# Editing a nanobody against a FlgM domain protein

The starting design was a nanobody modelled on an acidic, largely helical face of an anti-sigma-28 factor FlgM C-terminal domain-containing protein from Micrococcales.

Target: MATDEQQRPENDDDEAVDQVIDEVRDDIRHGHVEDDVSHVLDERLEEAGMHLRPEVVEDLAEQIENDVSI

Starting nanobody: QVQLVESGGALVQPGGSLRLSCAASGFLSHILLMRWYRQAPGKEREWVAGILIRDGGTSYEDSVEGRFTISRDDARNTVYLQMNSLKPEDTAVYYCAALQRDSSGDWPYYWGQGTQVTVSS

The two are predicted to dock like this:
Amino acid sequence: MATDEQQRPENDDDEAVDQVIDEVRDDIRHGHVEDDVSHVLDERLEEAGMHLRPEVVEDLAEQIENDVSI
Amino acid sequence: QVQLVESGGALVQPGGSLRLSCAASGFLSHILLMRWYRQAPGKEREWVAGILIRDGGTSYEDSVEGRFTISRDDARNTVYLQMNSLKPEDTAVYYCAALQRDSSGDWPYYWGQGTQVTVSS
Repeated sequence: MATDEQQRPENDDDEAVDQVIDEVRDDIRHGHVEDDVSHVLDERLEEAGMHLRPEVVEDLAEQIENDVSI
Repeated sequence: QVQLVESGGALVQPGGSLRLSCAASGFLSHILLMRWYRQAPGKEREWVAGILIRDGGTSYEDSVEGRFTISRDDARNTVYLQMNSLKPEDTAVYYCAALQRDSSGDWPYYWGQGTQVTVSS
């Protein structure tokens, strides 16, 4: 499933989304998320220039929240 | 766009195990998340498990956590759902879904046709 060219740092929304997800997950693990994860994720995606549909953001937030459980 | 084909569904007794497969083919780039969903007769489709493709992070719906395991085999472009300790309430059609960016920059889900799991004594 890996995309060979998606490892490049250019104007690839995939890589940008992955990086935001990684950062939010790290913040959750370190206790640095004080608001709803879906809201934080949406804000950071928009700050990075990405607009994802609300239902997608909610699914990603749910995925990340469950992922960080030990 | 990606094409998904599920397999492995069967009739099993309570307490039994099954492994479902979701084989991905076609355009495999830009897949962010793969998930399993299920739909029992007369019910809405519900999420079961998910895996983030790039880093392998997994998550589960509460009622299956500890019993089901999602995993992937990148060499075969396949995602698996190992289902243990099956219960009658797990009876459903199981669907694989991929969240994949399209050419317009949107992130639709793409779905397989489903595979039937029946848990019955």

Numbering is sequential along each chain, not by an antibody scheme. In CDR1, L32 lay against target V17, I21 and L60, while R35 paired with target D59 and E62. CDR2 gathered around target Q63, and CDR3 reached target D14, L52, V56 and D59. All structures and binding effects here were computed; none was measured.

Each candidate was made from the incumbent, the best design so far, and its edits were carried forward only where stated.

## 1. G57S/D106E

Binder G57 hydrogen-bonded through its backbone to target Q63, while D106 had no stable contact. Computed binding was essentially unchanged. S57 bonded to target R25 instead, perhaps an even exchange, and E106 remained unengaged.

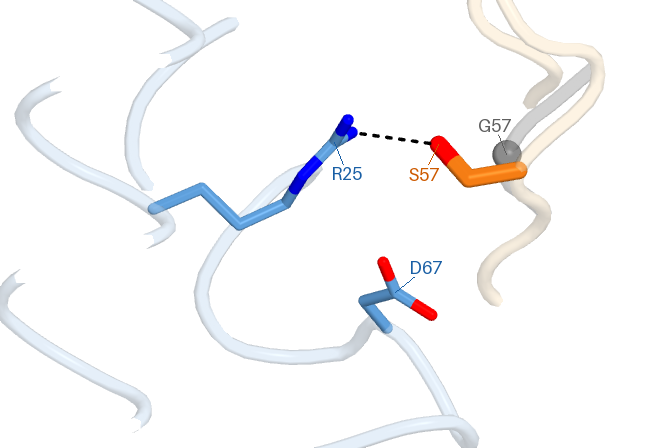
G57S near target R25 and D67, with the old residue gray, the new orange and the target blue. Each close-up shows one of several predicted models, with close polar atoms joined by dashes; the text goes by what most predictions agree on, which may be fewer bonds.

## 2. M34W

Binder M34, in CDR1, had no lasting contact with the target. The candidate was about as likely to bind, by the model. W34 found no partner either, which may explain the tolerance.

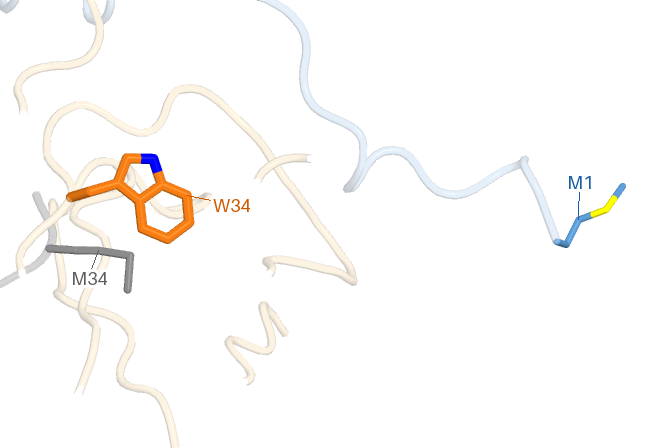
M34W, shown with target M1.

## 3. R35D

Binder R35 formed salt bridges with target D59 and E62 and bonded to the D59 backbone. The edit brought a large predicted loss. The nanobody could not be placed reliably, probably because aspartate replaced attraction to those carboxylates with repulsion.

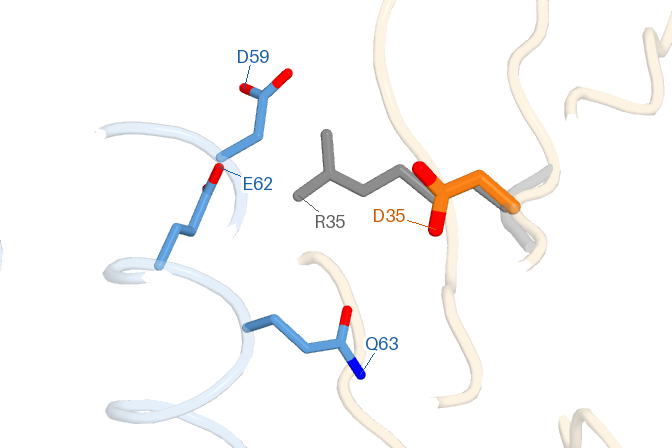
R35D overlaid on the earlier pose, with target D59, E62 and Q63.

## 4. H30Y/L33V

In CDR1, H30 hydrogen-bonded to target D14, and L33 rested against target Q63. Computed binding fell sharply, leaving no dependable pose. Tyrosine may have been too bulky or valine too short, but the effects could not be separated.

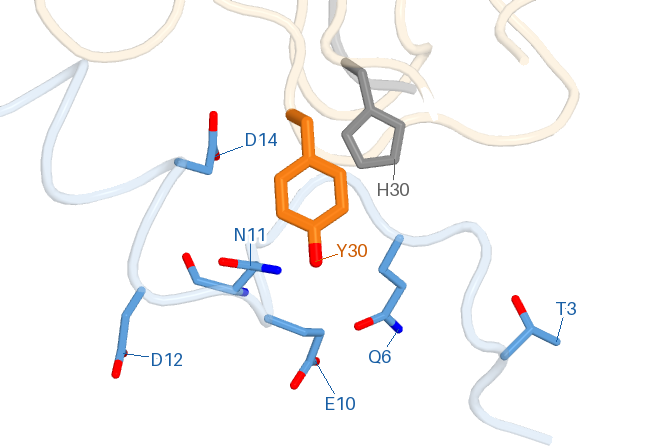
H30Y with target E10, N11, D12 and D14.

## 5. S59F

Binder S59 sat against target Q63 and N66, hydrogen-bonding to the former. By the model, this candidate was far less likely to bind. Its placement was uncertain; phenylalanine lacks the hydroxyl and probably crowded this polar site.

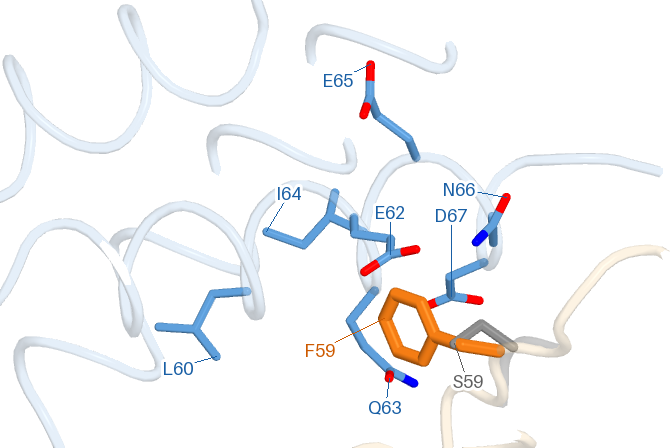
S59F overlaid on the earlier pose, with target Q63, N66 and D67.

## 6. H30R

Binder H30 touched and hydrogen-bonded to target D14. Computed binding stayed about level. R30 still touched D14, but without the hydrogen bond, and binder R101 lost its salt bridge to that residue. Extra positive charge apparently offered no net benefit here.

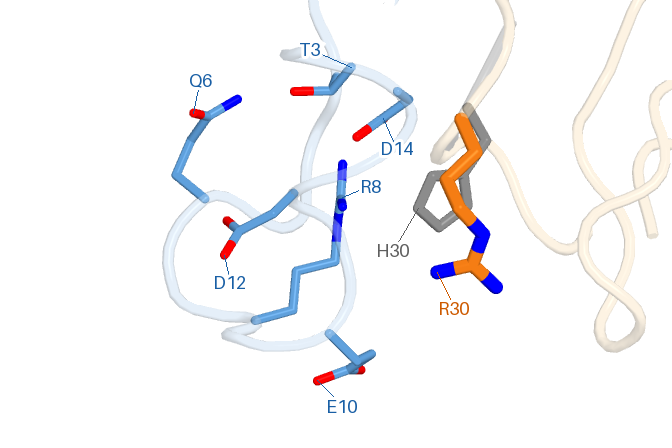
H30R with target E10, D12 and D14.

## 7. L52F/R54Y

Binder L52 contacted target I21 and Q63, and binder R54 formed a salt bridge with target D18. The pair gave a predicted gain and was carried forward.

F52 kept leucine's contacts and added target L60 and I64. Y54 lay along target D18, I21 and D22, hydrogen-bonding to D22 and R25. Nearby, binder T58 gained a backbone-to-backbone bond with target V68. Fuller hydrophobic coverage and new hydrogen bonds plausibly outweighed the lost salt bridge, though neither edit was tested alone.

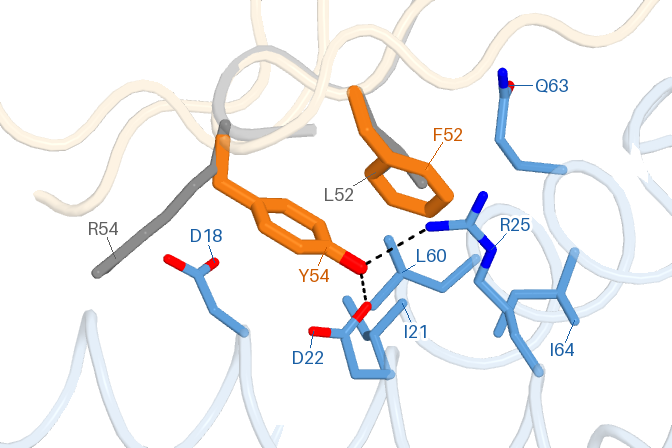
L52F/R54Y with target D18, I21, D22, R25, L60, Q63 and I64.

## 8. Y54I/S59T

Binder Y54 bonded to target D22 and R25, and S59 to the backbone of target Q63, N66 and D67. A large predicted loss followed, with no trustworthy pose. Isoleucine cannot make tyrosine's side-chain hydrogen bonds, and threonine's extra methyl may have crowded the target backbone; either could have been responsible.

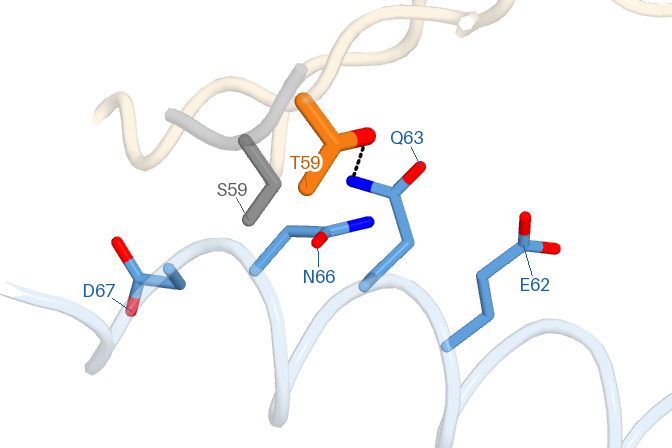
S59T with target E62, Q63, N66 and D67.

## 9. H30S

Binder H30 still leaned on target D14 and hydrogen-bonded to it. Computed binding went up, making this candidate the incumbent. S30 kept the bond, while binder W107 gained contact with target V17 and binder R101 lost a salt bridge to target D13. A compact hydrogen-bond donor may suit this acidic edge better than a larger side chain.

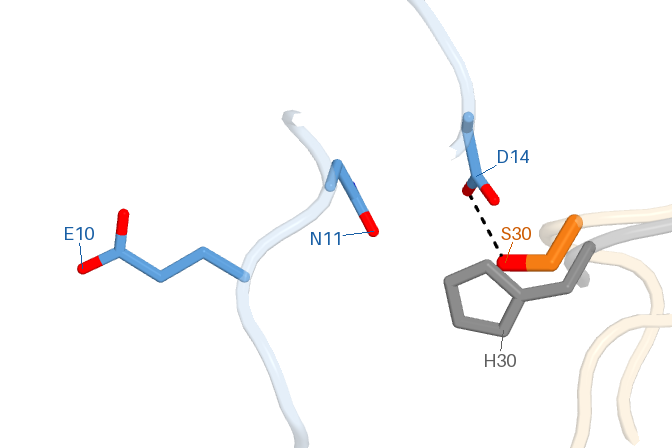
H30S with target E10, N11 and D14.

## 10. W107Y

Binder W107 rested on target V17 and L52, its backbone bonding to target R53. The candidate was more likely to bind, by the model, and replaced the incumbent. Y107 kept the contacts with target L52 and R53 and touched V56 in place of V17. Its ring may have fitted this hydrophobic patch better, although the contacts, including losses in CDR2, did not clearly explain the gain.

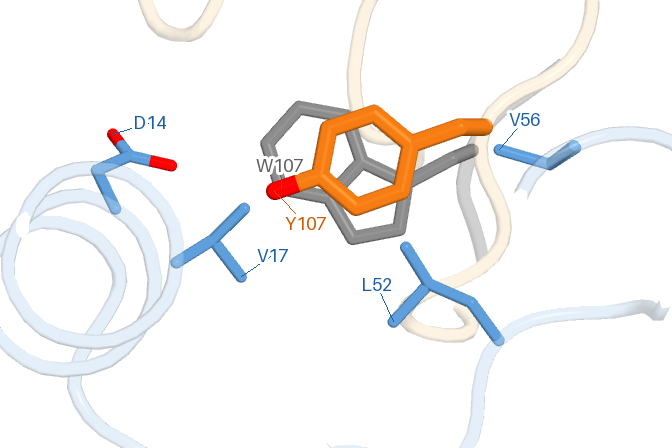
W107Y with target D14, V17, L52 and V56.

## 11. S30G/R101S

Binder S30 hydrogen-bonded to target D14, while R101 formed a salt bridge with it and lay along target E10 and D13. Computed binding went down. G30 only grazed D14, and S101 offered it a hydrogen bond. A looser hold on this acidic patch, through either edit or both, was the likely cause.

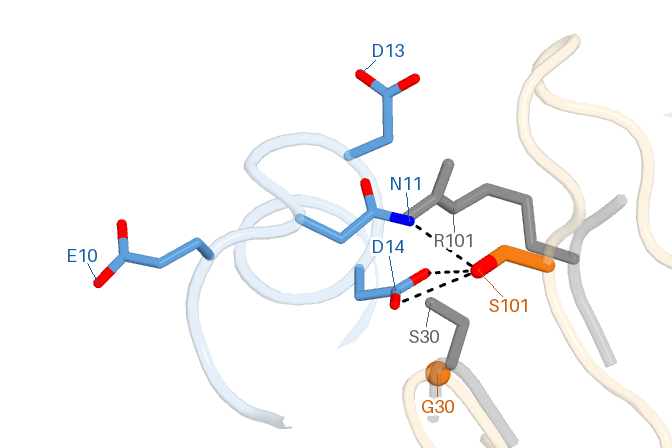
S30G/R101S with target E10, N11, D13 and D14.

## 12. L32Y/F52Q

Binder L32 covered target V17, I21 and L60, and F52 met target I21, R25, L60, Q63 and I64. The predicted loss was large, and no reliable complex emerged. A bulkier residue at 32, a polar one at 52, or both could have disrupted the hydrophobic centre of the interface.

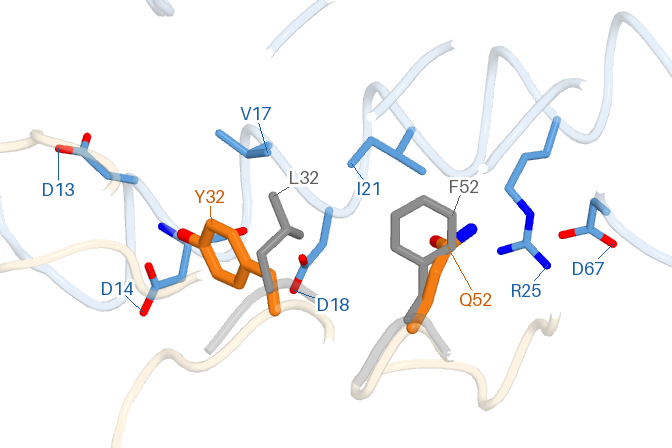
L32Y/F52Q overlaid on the earlier pose, with target V17, D18, I21 and R25.

## 13. F52Q/D55K

Binder F52 spanned target I21, L60 and I64, while D55 paired with target R25 but sat near the like-charged D22. Computed binding dropped steeply, and the pose became uncertain. Lysine may have repelled R25. The shared edit with candidate 12 also cast suspicion on F52Q, without isolating it.

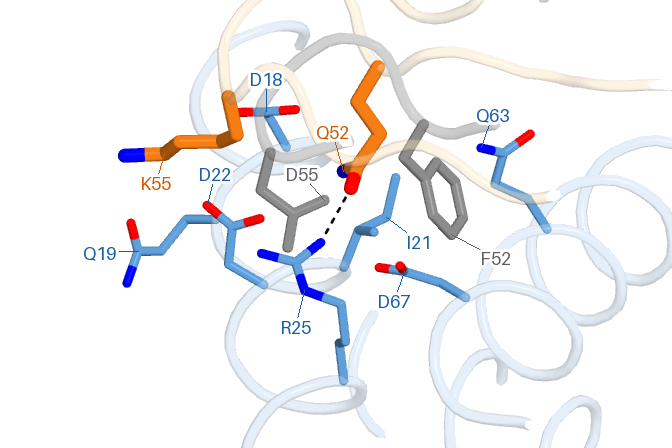
F52Q/D55K with target I21, D22, R25 and Q63.

## 14. R101N/G105E

Binder R101 engaged target E10, D13 and D14; G105 had no stable partner. By the model, binding became much less likely. N101 merely brushed target D13, D14 and V17, while the E105 backbone bonded to target R53. Removing a positive charge and adding a negative one probably suited this acidic target poorly.

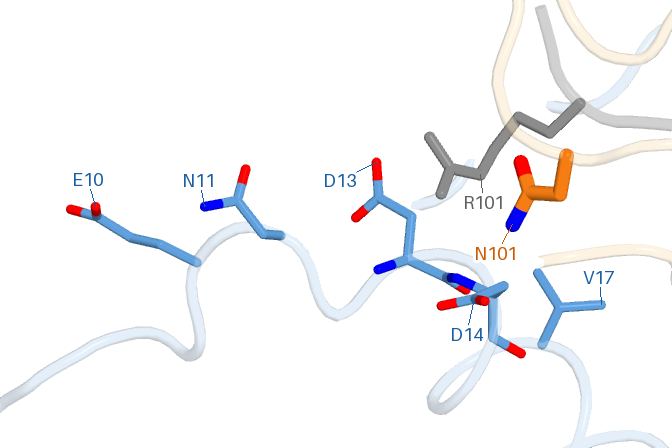
R101N with target E10, D13, D14 and V17.

## 15. Y109N

Binder Y109 lay against target D59 and hydrogen-bonded to it. The result was a large predicted loss. N109 scarcely reached D59, and binder R35 lost its bonds to target E62, Q63 and the D59 backbone, suggesting that tyrosine had helped position it. A new salt bridge from binder D106 to target R53 did not compensate.

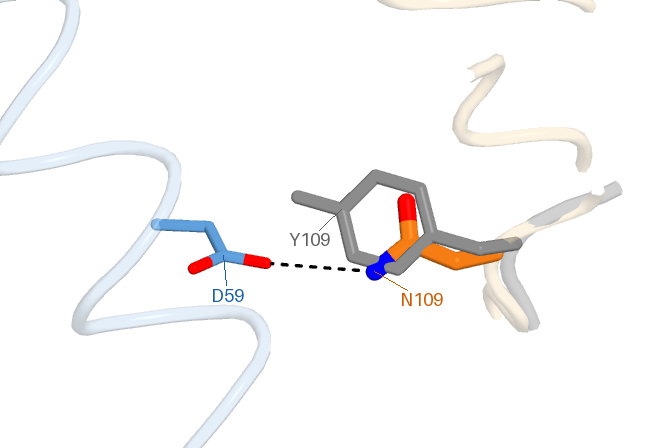
Y109N with target D59.

## 16. R101K

Binder R101 ran along target E10 and D13 and paired with D14. Computed binding declined. K101 formed salt bridges with target D13 and D14 and a backbone bond to target R8, so the contacts offered no simple explanation. Arginine's broad guanidinium group may matter beyond its charge.

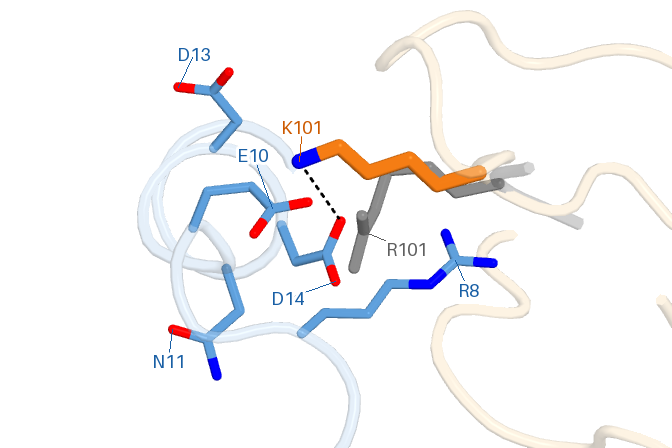
R101K with target R8, E10, D13 and D14.

## 17. Y107H

Binder Y107 contacted target L52 and V56, with a backbone bond to target R53. The candidate was far less likely to bind, by the model, and lacked a well-defined pose. The smaller, more polar histidine probably covered this patch less well than tyrosine or tryptophan.

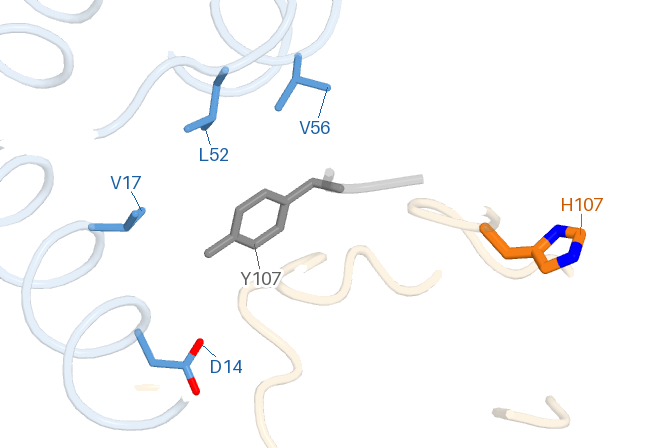
Y107H overlaid on the earlier pose, with target V17, L52 and V56.

## The final design and what the predictions favored

The best design was candidate 10, carrying H30S/L52F/R54Y/W107Y. It showed a large predicted gain over the start and a confidently modelled interface.

Final nanobody: QVQLVESGGALVQPGGSLRLSCAASGFLSSILLMRWYRQAPGKEREWVAGIFIYDGGTSYEDSVEGRFTISRDDARNTVYLQMNSLKPEDTAVYYCAALQRDSSGDYPYYWGQGTQVTVSS

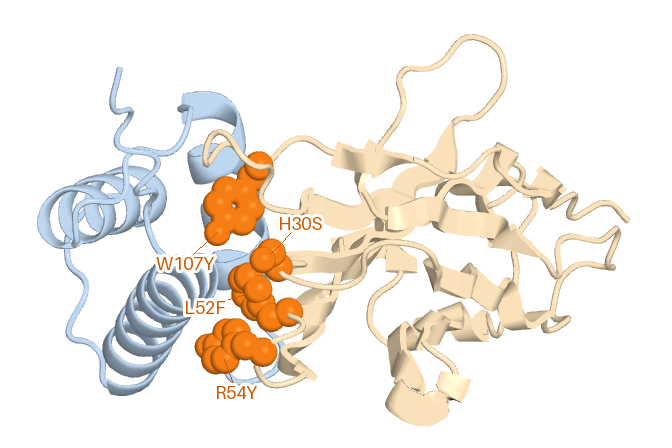
The final complex, with the target pale blue, the binder pale orange and the H30S/L52F/R54Y/W107Y side chains as orange spheres.

The predictions favored a hydrophobic centre, with binder L32 and F52 covering target V17, I21, L60 and I64, and Y54 hydrogen-bonding alongside to target D22 and R25. Support for these positions came only from paired edits. At binder 107, against target L52 and V56, tyrosine was preferred to tryptophan and strongly preferred to histidine.

Around that centre, they favored specific partners for the target's carboxylates: binder R35 and Y109 at target D59/E62, and arginine at 101 with a small hydrogen-bond donor at 30 for target D14. Serine at binder 59 suited the close approach to target Q63 and N66.

They argued against an acid at binder 35, a bulky ring at 59 and a short polar residue at 109, and less certainly against glutamine at 52. Positive charge alone was not enough: arginine at 30 brought no predicted gain, and lysine at 101 brought a predicted loss.